Client: The target is acylphosphatase from a Planctomycetota bacterium: MQRLTCFLSGRVQGVGMRFTVHDLARQYPVGGMVENLDDGRVRIVVEGPLEVLDAMLERLMEIAPGHIQKLDRFQSEATGEFMQFVIRR

The starting nanobody, numbered sequentially along its chain, is: QVKLQQSGGGLVQPGGSLRLSCAASESISNIYEMGWYRQAPGNQRELVATITGDGRTNYADSVKGRFTISRDNAKNTVYLQMNNLEPGDTAVYYCNLGLYIGPNQITFYWGQGTQVTVSS

Co-folded model of the target and the binder:
Amino acid sequence: MQRLTCFLSGRVQGVGMRFTVHDLARQYPVGGMVENLDDGRVRIVVEGPLEVLDAMLERLMEIAPGHIQKLDRFQSEATGEFMQFVIRR
Amino acid sequence: QVKLQQSGGGLVQPGGSLRLSCAASESISNIYEMGWYRQAPGNQRELVATITGDGRTNYADSVKGRFTISRDNAKNTVYLQMNNLEPGDTAVYYCNLGLYIGPNQITFYWGQGTQVTVSS
């Protein structure tokens, strides 16, 4: 079980991104969260099997609204803190 | 800075074919994914086709069997062959290139857009 912490930069807030990520996450066996950051980025944290996380992220890049200009992706060990996927802010 | 130059659009009759091209301004070695998207007036942008760095392809259901994504690595170019075009394919088509620019970073570049019009 792994964790991906991702940051989306570009025209990513105010475009329905958080709802898109949330609806997408329901199709995968993952827990986590998505939130808007004060600096204009969107932060996504997902936990699950790494191949599942990669598949979800790849699908997100295909369907995401707005214009993603940059993706920062950080892998770590899952903490197990997420029981489901939620929108935080 | 990578720039994407699109070409190959235009007006075509239903049932016709077009080939879209998207050339990167420099050699590309660390491809995350390349793709084609389209947007008709009043609609959200939608996926058409993607090809990963390792060559795995994916297509929207509405274009499967009619459209083919391919790339020429020597020319840093991605293509969309569009066959059996329908009026519903009328849209501005955008290419997108995702590149790894570090172990944890992917940058995305967008082409300028190319109009495809399918009308009798």

Consultant: Every structure and outcome here is a computed prediction, not a laboratory measurement.

Client: Can you tell me whether Gln105Leu + Ile106Val + Phe108Trp in the binder damages the interface?

Consultant: Yes, predicted binding suffers badly, so the starting design remains our reference. In its CDR3, Gln105 hydrogen-bonds to target Asp72, while Ile106 and Phe108 pair backbone to backbone with a target strand at Leu71 and Gln69. Leucine cannot make glutamine's side-chain bond, and tryptophan may crowd the site, but the variant has no reliable pose to show which matters.

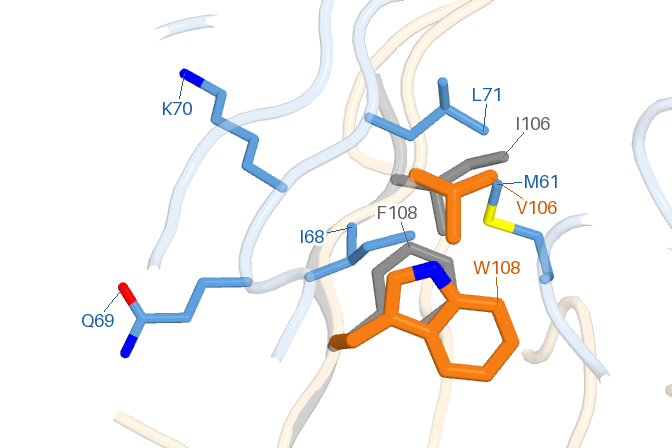
Phe108Trp and Ile106Val by target Met61 and Ile68 through Leu71, with old side chains gray, new ones orange and target residues blue. Each close-up shows one of several predicted models, with close polar atoms joined by dashes; the text follows the consensus of the predictions, so the two can differ.

Client: Is Ile106Phe a gain-of-affinity mutation?

Consultant: No, it sharply reduces predicted affinity. Binder Ile106 rests against target Leu71, whereas the variant finds no convincing placement. A rigid ring may be too bulky beside the paired strands.

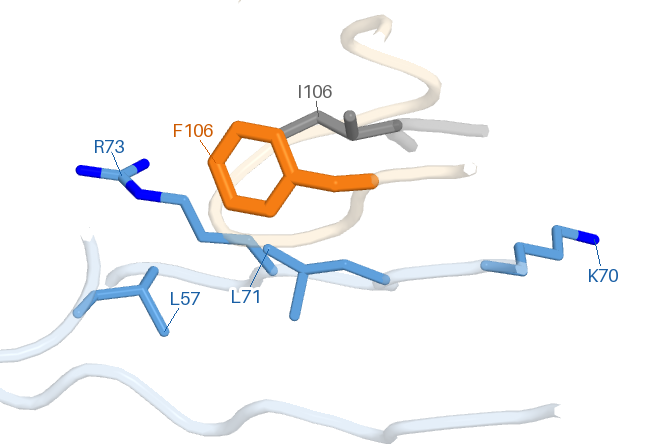
Ile106Phe with target Leu57, Lys70, Leu71 and Arg73.

Client: Does Tyr32Pro + Phe108Ser bring stronger binding than the reference?

Consultant: No, modelled binding weakens greatly, and the pose becomes uncertain. Tyr32 in CDR1 and Phe108 both lean on Met61 in the target's helix, with Phe108 also covering target Ile68 and Gln69. Removing both rings probably strips away nonpolar packing, and proline may distort the loop.

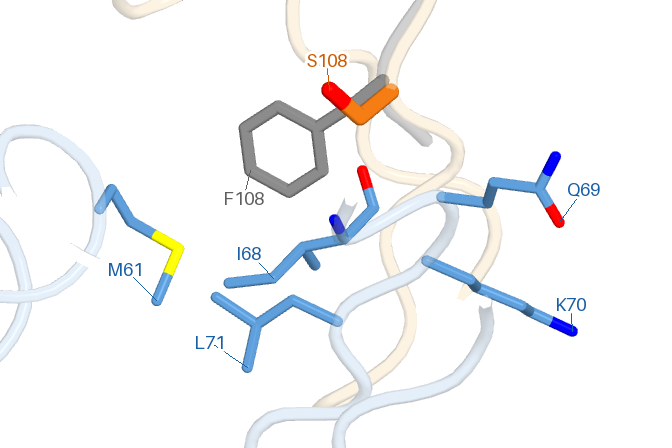
Phe108Ser with target Met61 and Ile68 through Leu71.

Client: Does Thr50Val + Ile101Lys damage the interface?

Consultant: Yes, binding is expected to suffer severely, with no dependable pose. Thr50 in CDR2 hydrogen-bonds to target Glu62, and valine has a similar shape but lacks the hydroxyl. Binder Ile101 makes no lasting contact, though lysine there could disturb CDR3, so neither mutation can be singled out.

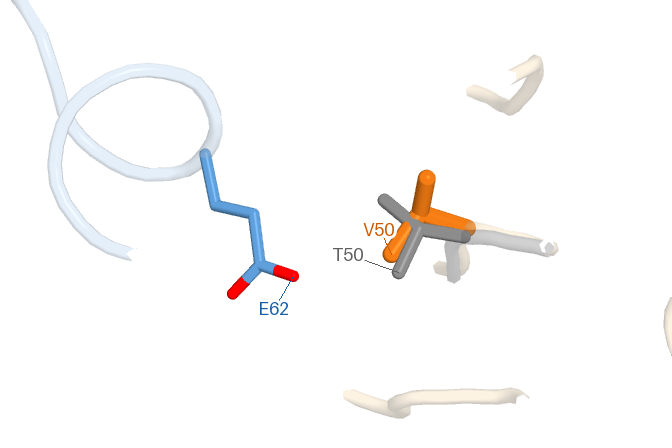
Thr50Val with target Glu62.

Client: Is Ile31Val a gain-of-affinity mutation?

Consultant: Yes, predicted affinity improves greatly, and this becomes the reference. Neither side chain at this CDR1 position steadily touches the target, so the contacts don't explain the gain.

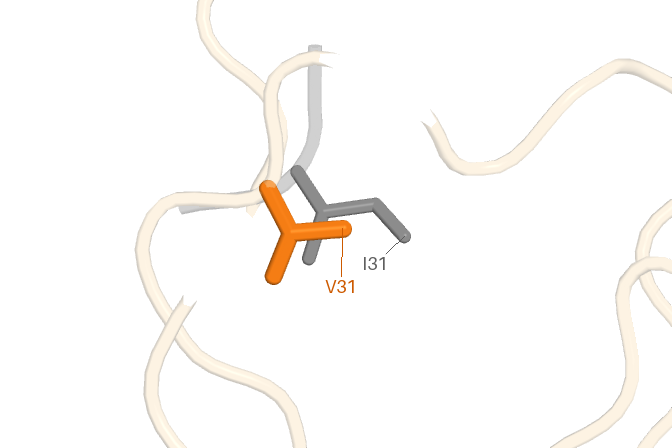
Ile31Val, with no target residue near enough to draw.

Client: Does Glu33Arg bring stronger binding than that reference?

Consultant: No, computed binding roughly matches it, so Glu33 stays. That binder glutamate sits near the similarly negative target Glu58 and Glu62. Arginine removes the mismatch and lies against target Met61, but binder Phe108 loses touch with target Lys70 and Leu71, perhaps cancelling the benefit.

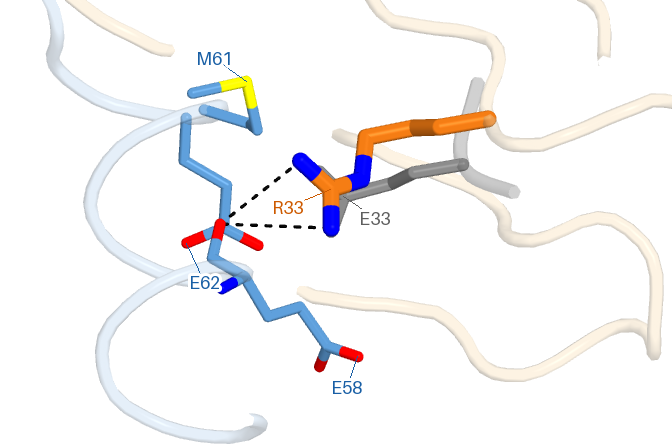
Glu33Arg with target Glu58, Met61 and Glu62.

Client: Would Tyr32Arg + Thr50Ile harm the interface?

Consultant: Yes, predicted binding suffers heavily. Binder Tyr32's packing on target Met61 and Thr50's hydrogen bond to target Glu62 both vanish, and neither replacement holds a contact. The binder shifts, and its Gln44 reaches target Arg59, but the new contacts apparently fail to compensate.

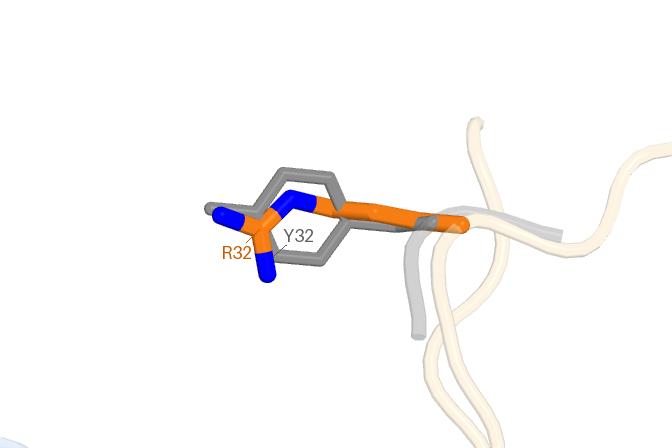
Tyr32Arg, with no target residue near enough to draw.

Client: Does Asn104Ile + Thr107Glu + Phe108Asn gain affinity?

Consultant: No, predicted affinity falls steeply, and no clear pose emerges. Binder Asn104 pairs with the backbone of target Arg73, while Thr107 only grazes the target. Binder Phe108 nestles among target Met61, Ile68 and Leu71, greasy neighbours that would poorly suit asparagine, though this step doesn't isolate that mutation.

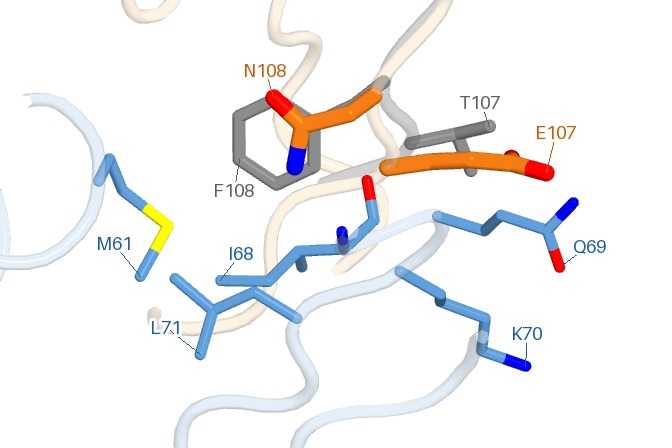
Phe108Asn and Thr107Glu with target Met61 and Ile68 through Leu71.

Client: Does Glu33Asp + Arg56Phe + Thr107Ala bind more strongly than the reference?

Consultant: No, modelled binding is far weaker, without a trustworthy pose. Phenylalanine cannot keep binder Arg56's salt bridge to target Glu58, and aspartate retains a negative charge where the binder faces that acidic patch. Alanine may also favour a strand less than threonine does.

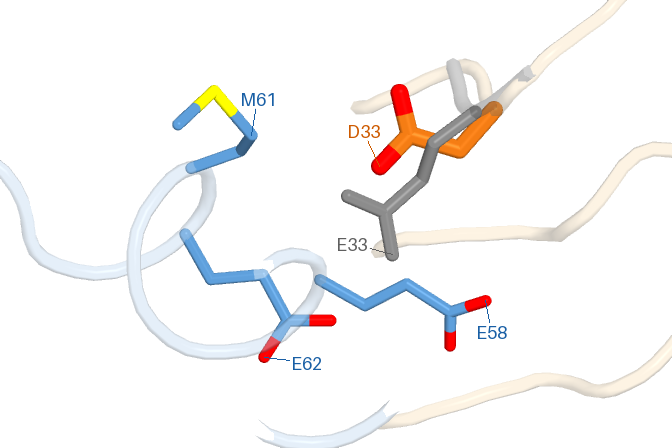
Glu33Asp with target Glu58, Met61 and Glu62.

Client: Can you tell me whether Arg56Gln + Asn58Ser + Phe108Arg damages the interface?

Consultant: Yes, predicted binding suffers greatly, and the binder cannot be placed reliably. In the reference, its Arg56 and Asn58 hold target Glu58 and Glu62 by a salt bridge and a hydrogen bond. This step endangers both links while putting a charge into Phe108's largely nonpolar site; any of these could contribute.

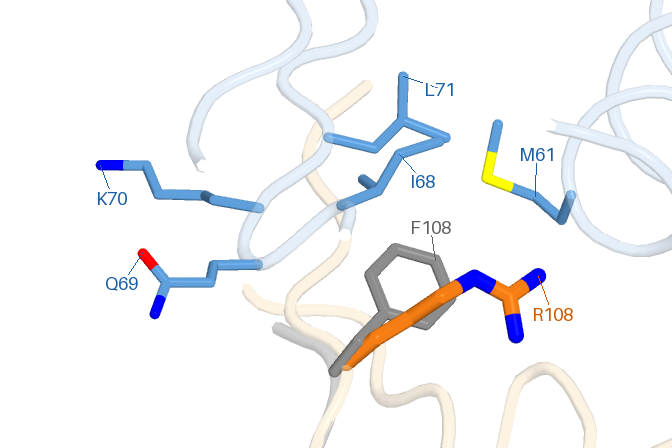
Phe108Arg with target Met61 and Ile68 through Leu71.

Client: Is Asn58Thr + Gln105Arg a gain-of-affinity pair?

Consultant: Yes, predicted affinity improves, and both mutations join the reference. Binder Thr58 gives up the bond to target Glu62. Arg105 turns a hydrogen bond with target Asp72 into a salt bridge and lies against target Phe74, despite the positive target Lys70 nearby. That plausibly helps, but the whole pose also moves: binder Asn104 now pairs with target Gln75, Tyr94 meets target His67, and binder Glu33 leaves the acidic patch. Neither mutation earns sole credit.

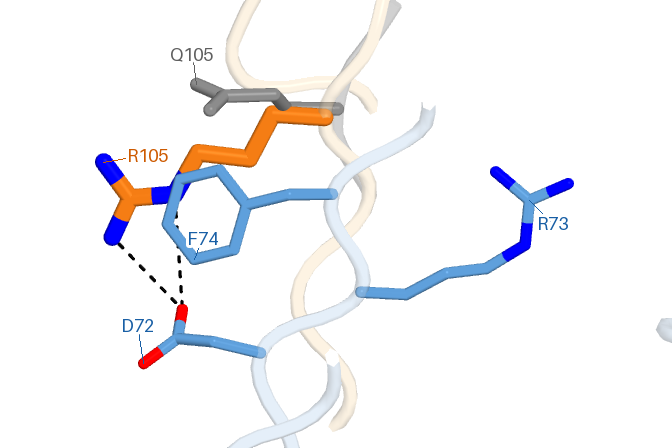
Gln105Arg with target Asp72, Arg73 and Phe74.

Client: Does Asp54Gly bring stronger binding?

Consultant: No, computed binding is level with the reference, which stays. This CDR2 position makes no persistent target contact with either residue.

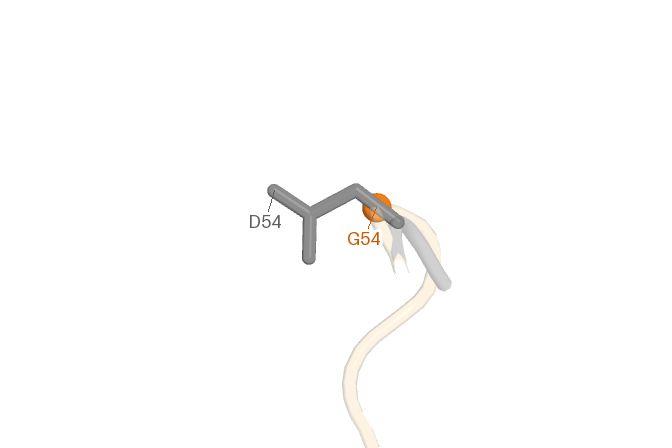
Asp54Gly, with no target residue near enough to draw.

Client: Does Glu33Arg + Met34Ile + Gly102Ser damage the interface?

Consultant: No, it is predicted to benefit binding, and all three carry forward. Binder Glu33 has no steady partner in this pose, whereas Arg33 forms a salt bridge with target Glu58. Binder Trp110 also picks up target Lys70, while positions 34 and 102 stay out of regular contact. Glu33Arg alone is neutral in the earlier pose, so the new geometry or the accompanying mutations may make the difference.

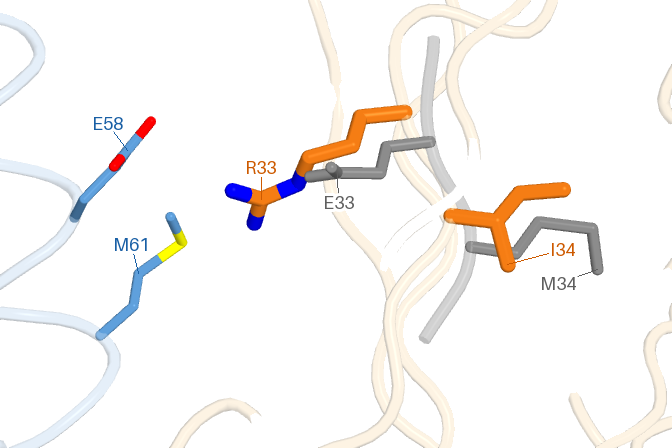
Glu33Arg and Met34Ile with target Glu58 and Met61.

Client: Is Arg105Asp + Phe108Gln a gain-of-affinity pair?

Consultant: No, it greatly reduces predicted affinity and leaves the pose unresolved. Aspartate would face target Asp72 with a like charge in place of a salt bridge. Glutamine would put a polar amide where the ring meets target Met61 and Leu71. Both are plausible costs.

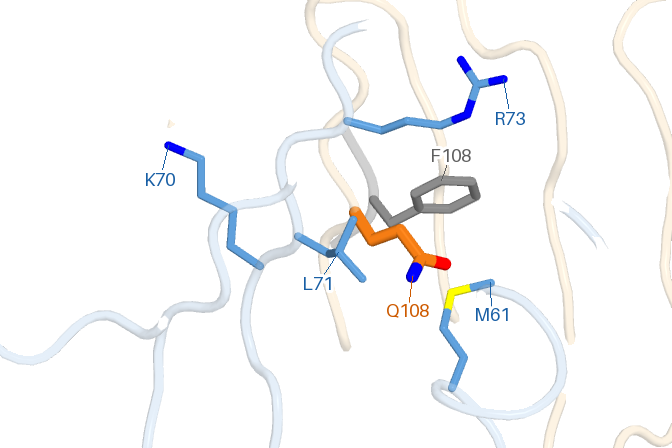
Phe108Gln with target Met61, Lys70, Leu71 and Arg73.

Client: Does Asn104Gly + Arg105Asn + Tyr109Phe bind more strongly than the reference?

Consultant: No, modelled binding weakens sharply. Binder position 104 slips back from target Gln75 to Arg73, Asn105 offers target Asp72 only a hydrogen bond, and Phe109 loses the tyrosine's contact with target Lys70. The shifted binder also drops Arg33's link to target Glu58. Losing those salt bridges may account for the decline.

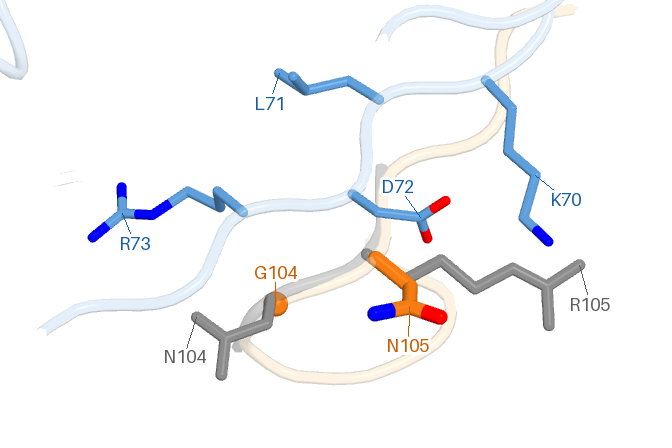
Asn104Gly and Arg105Asn with target Lys70 through Arg73.

Client: Would Ile106Leu harm the interface?

Consultant: No, binding is expected to hold, and the reference keeps Ile106. Both residues pair with the backbone of target Arg73 and rest against it, suggesting that either aliphatic shape fits.

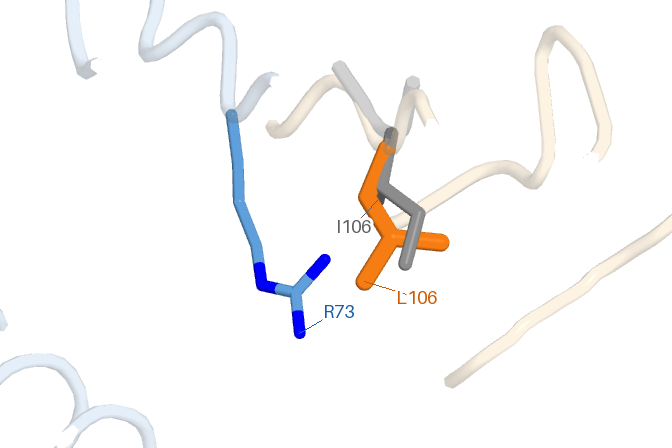
Ile106Leu with target Arg73.

Client: Is Phe108Tyr a gain-of-affinity mutation?

Consultant: No, predicted affinity is essentially unchanged, so Phe108 stays. Tyrosine preserves the packing against target Met61 and Leu71 and the backbone bond to Leu71. It also reaches target Arg73, while binder Arg45 loses target Glu62. The hydroxyl seems tolerated, with the ring still doing its job.

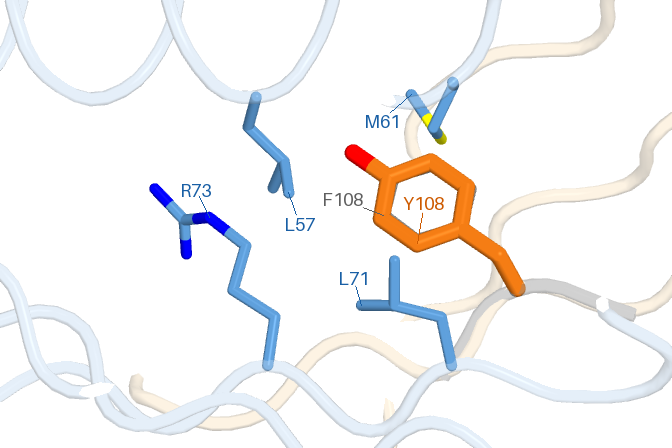
Phe108Tyr with target Leu57, Met61, Leu71 and Arg73.

Client: Does Thr107Ser + Phe108Leu bring stronger binding?

Consultant: No, computed binding is about the same, and neither mutation is kept. Serine retains threonine's hydrogen bond to target Asp72 but not its contact with target Lys70. Leucine holds target Leu71 and lets go of Met61, while framework contacts around target Glu62 rearrange. A smaller hydrophobic residue appears adequate in this combination.

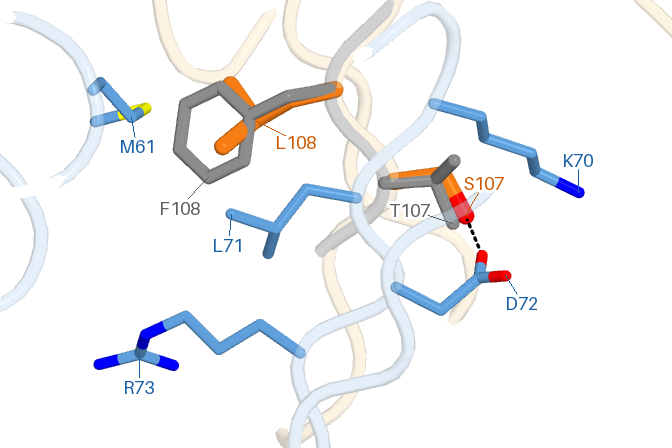
Phe108Leu and Thr107Ser with target Met61 and Lys70 through Arg73.

Client: Which design comes out best overall?

Consultant: The one carrying Ile31Val + Glu33Arg + Met34Ile + Asn58Thr + Gly102Ser + Gln105Arg. Its interface is confidently modelled, and its predicted binding is far better than the start's: QVKLQQSGGGLVQPGGSLRLSCAASESISNVYRIGWYRQAPGNQRELVATITGDGRTTYADSVKGRFTISRDNAKNTVYLQMNNLEPGDTAVYYCNLGLYISPNRITFYWGQGTQVTVSS

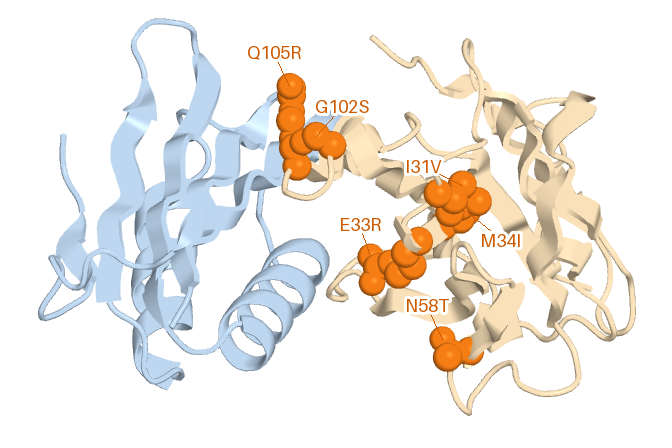
The final complex, with the target pale blue, the binder pale orange and side chains that differ from the start as orange spheres.

Client: What does this target want from a binder?

Consultant: The predictions favour a CDR3 that runs alongside the target's strand, with binder Asn104, Ile106, Phe108 and framework Trp110 making backbone bonds to target Gln75, Arg73, Leu71 and Gln69, respectively. Binder position 106 suits isoleucine or leucine. Position 108 suits a side chain with ample nonpolar surface: phenylalanine, tyrosine or, alongside Ser107, leucine.

Around that strand, they favour binder arginines at 105 and 33 facing target Asp72 and Glu58, and a hydroxyl at 107 that also reaches Asp72. Framework Tyr37, Gln44, Arg45 and Leu47 hold the target's helix. Binder Val31 is favoured too, for reasons the contacts don't reveal.

They argue against phenylalanine at binder position 106, at least in the starting pose, and against combinations that put small polar or charged residues at 108, remove Arg105, or replace Thr50 or Arg56 while those hold the target's glutamates. Most of those warnings rest on grouped mutations, so each individual preference remains an inference.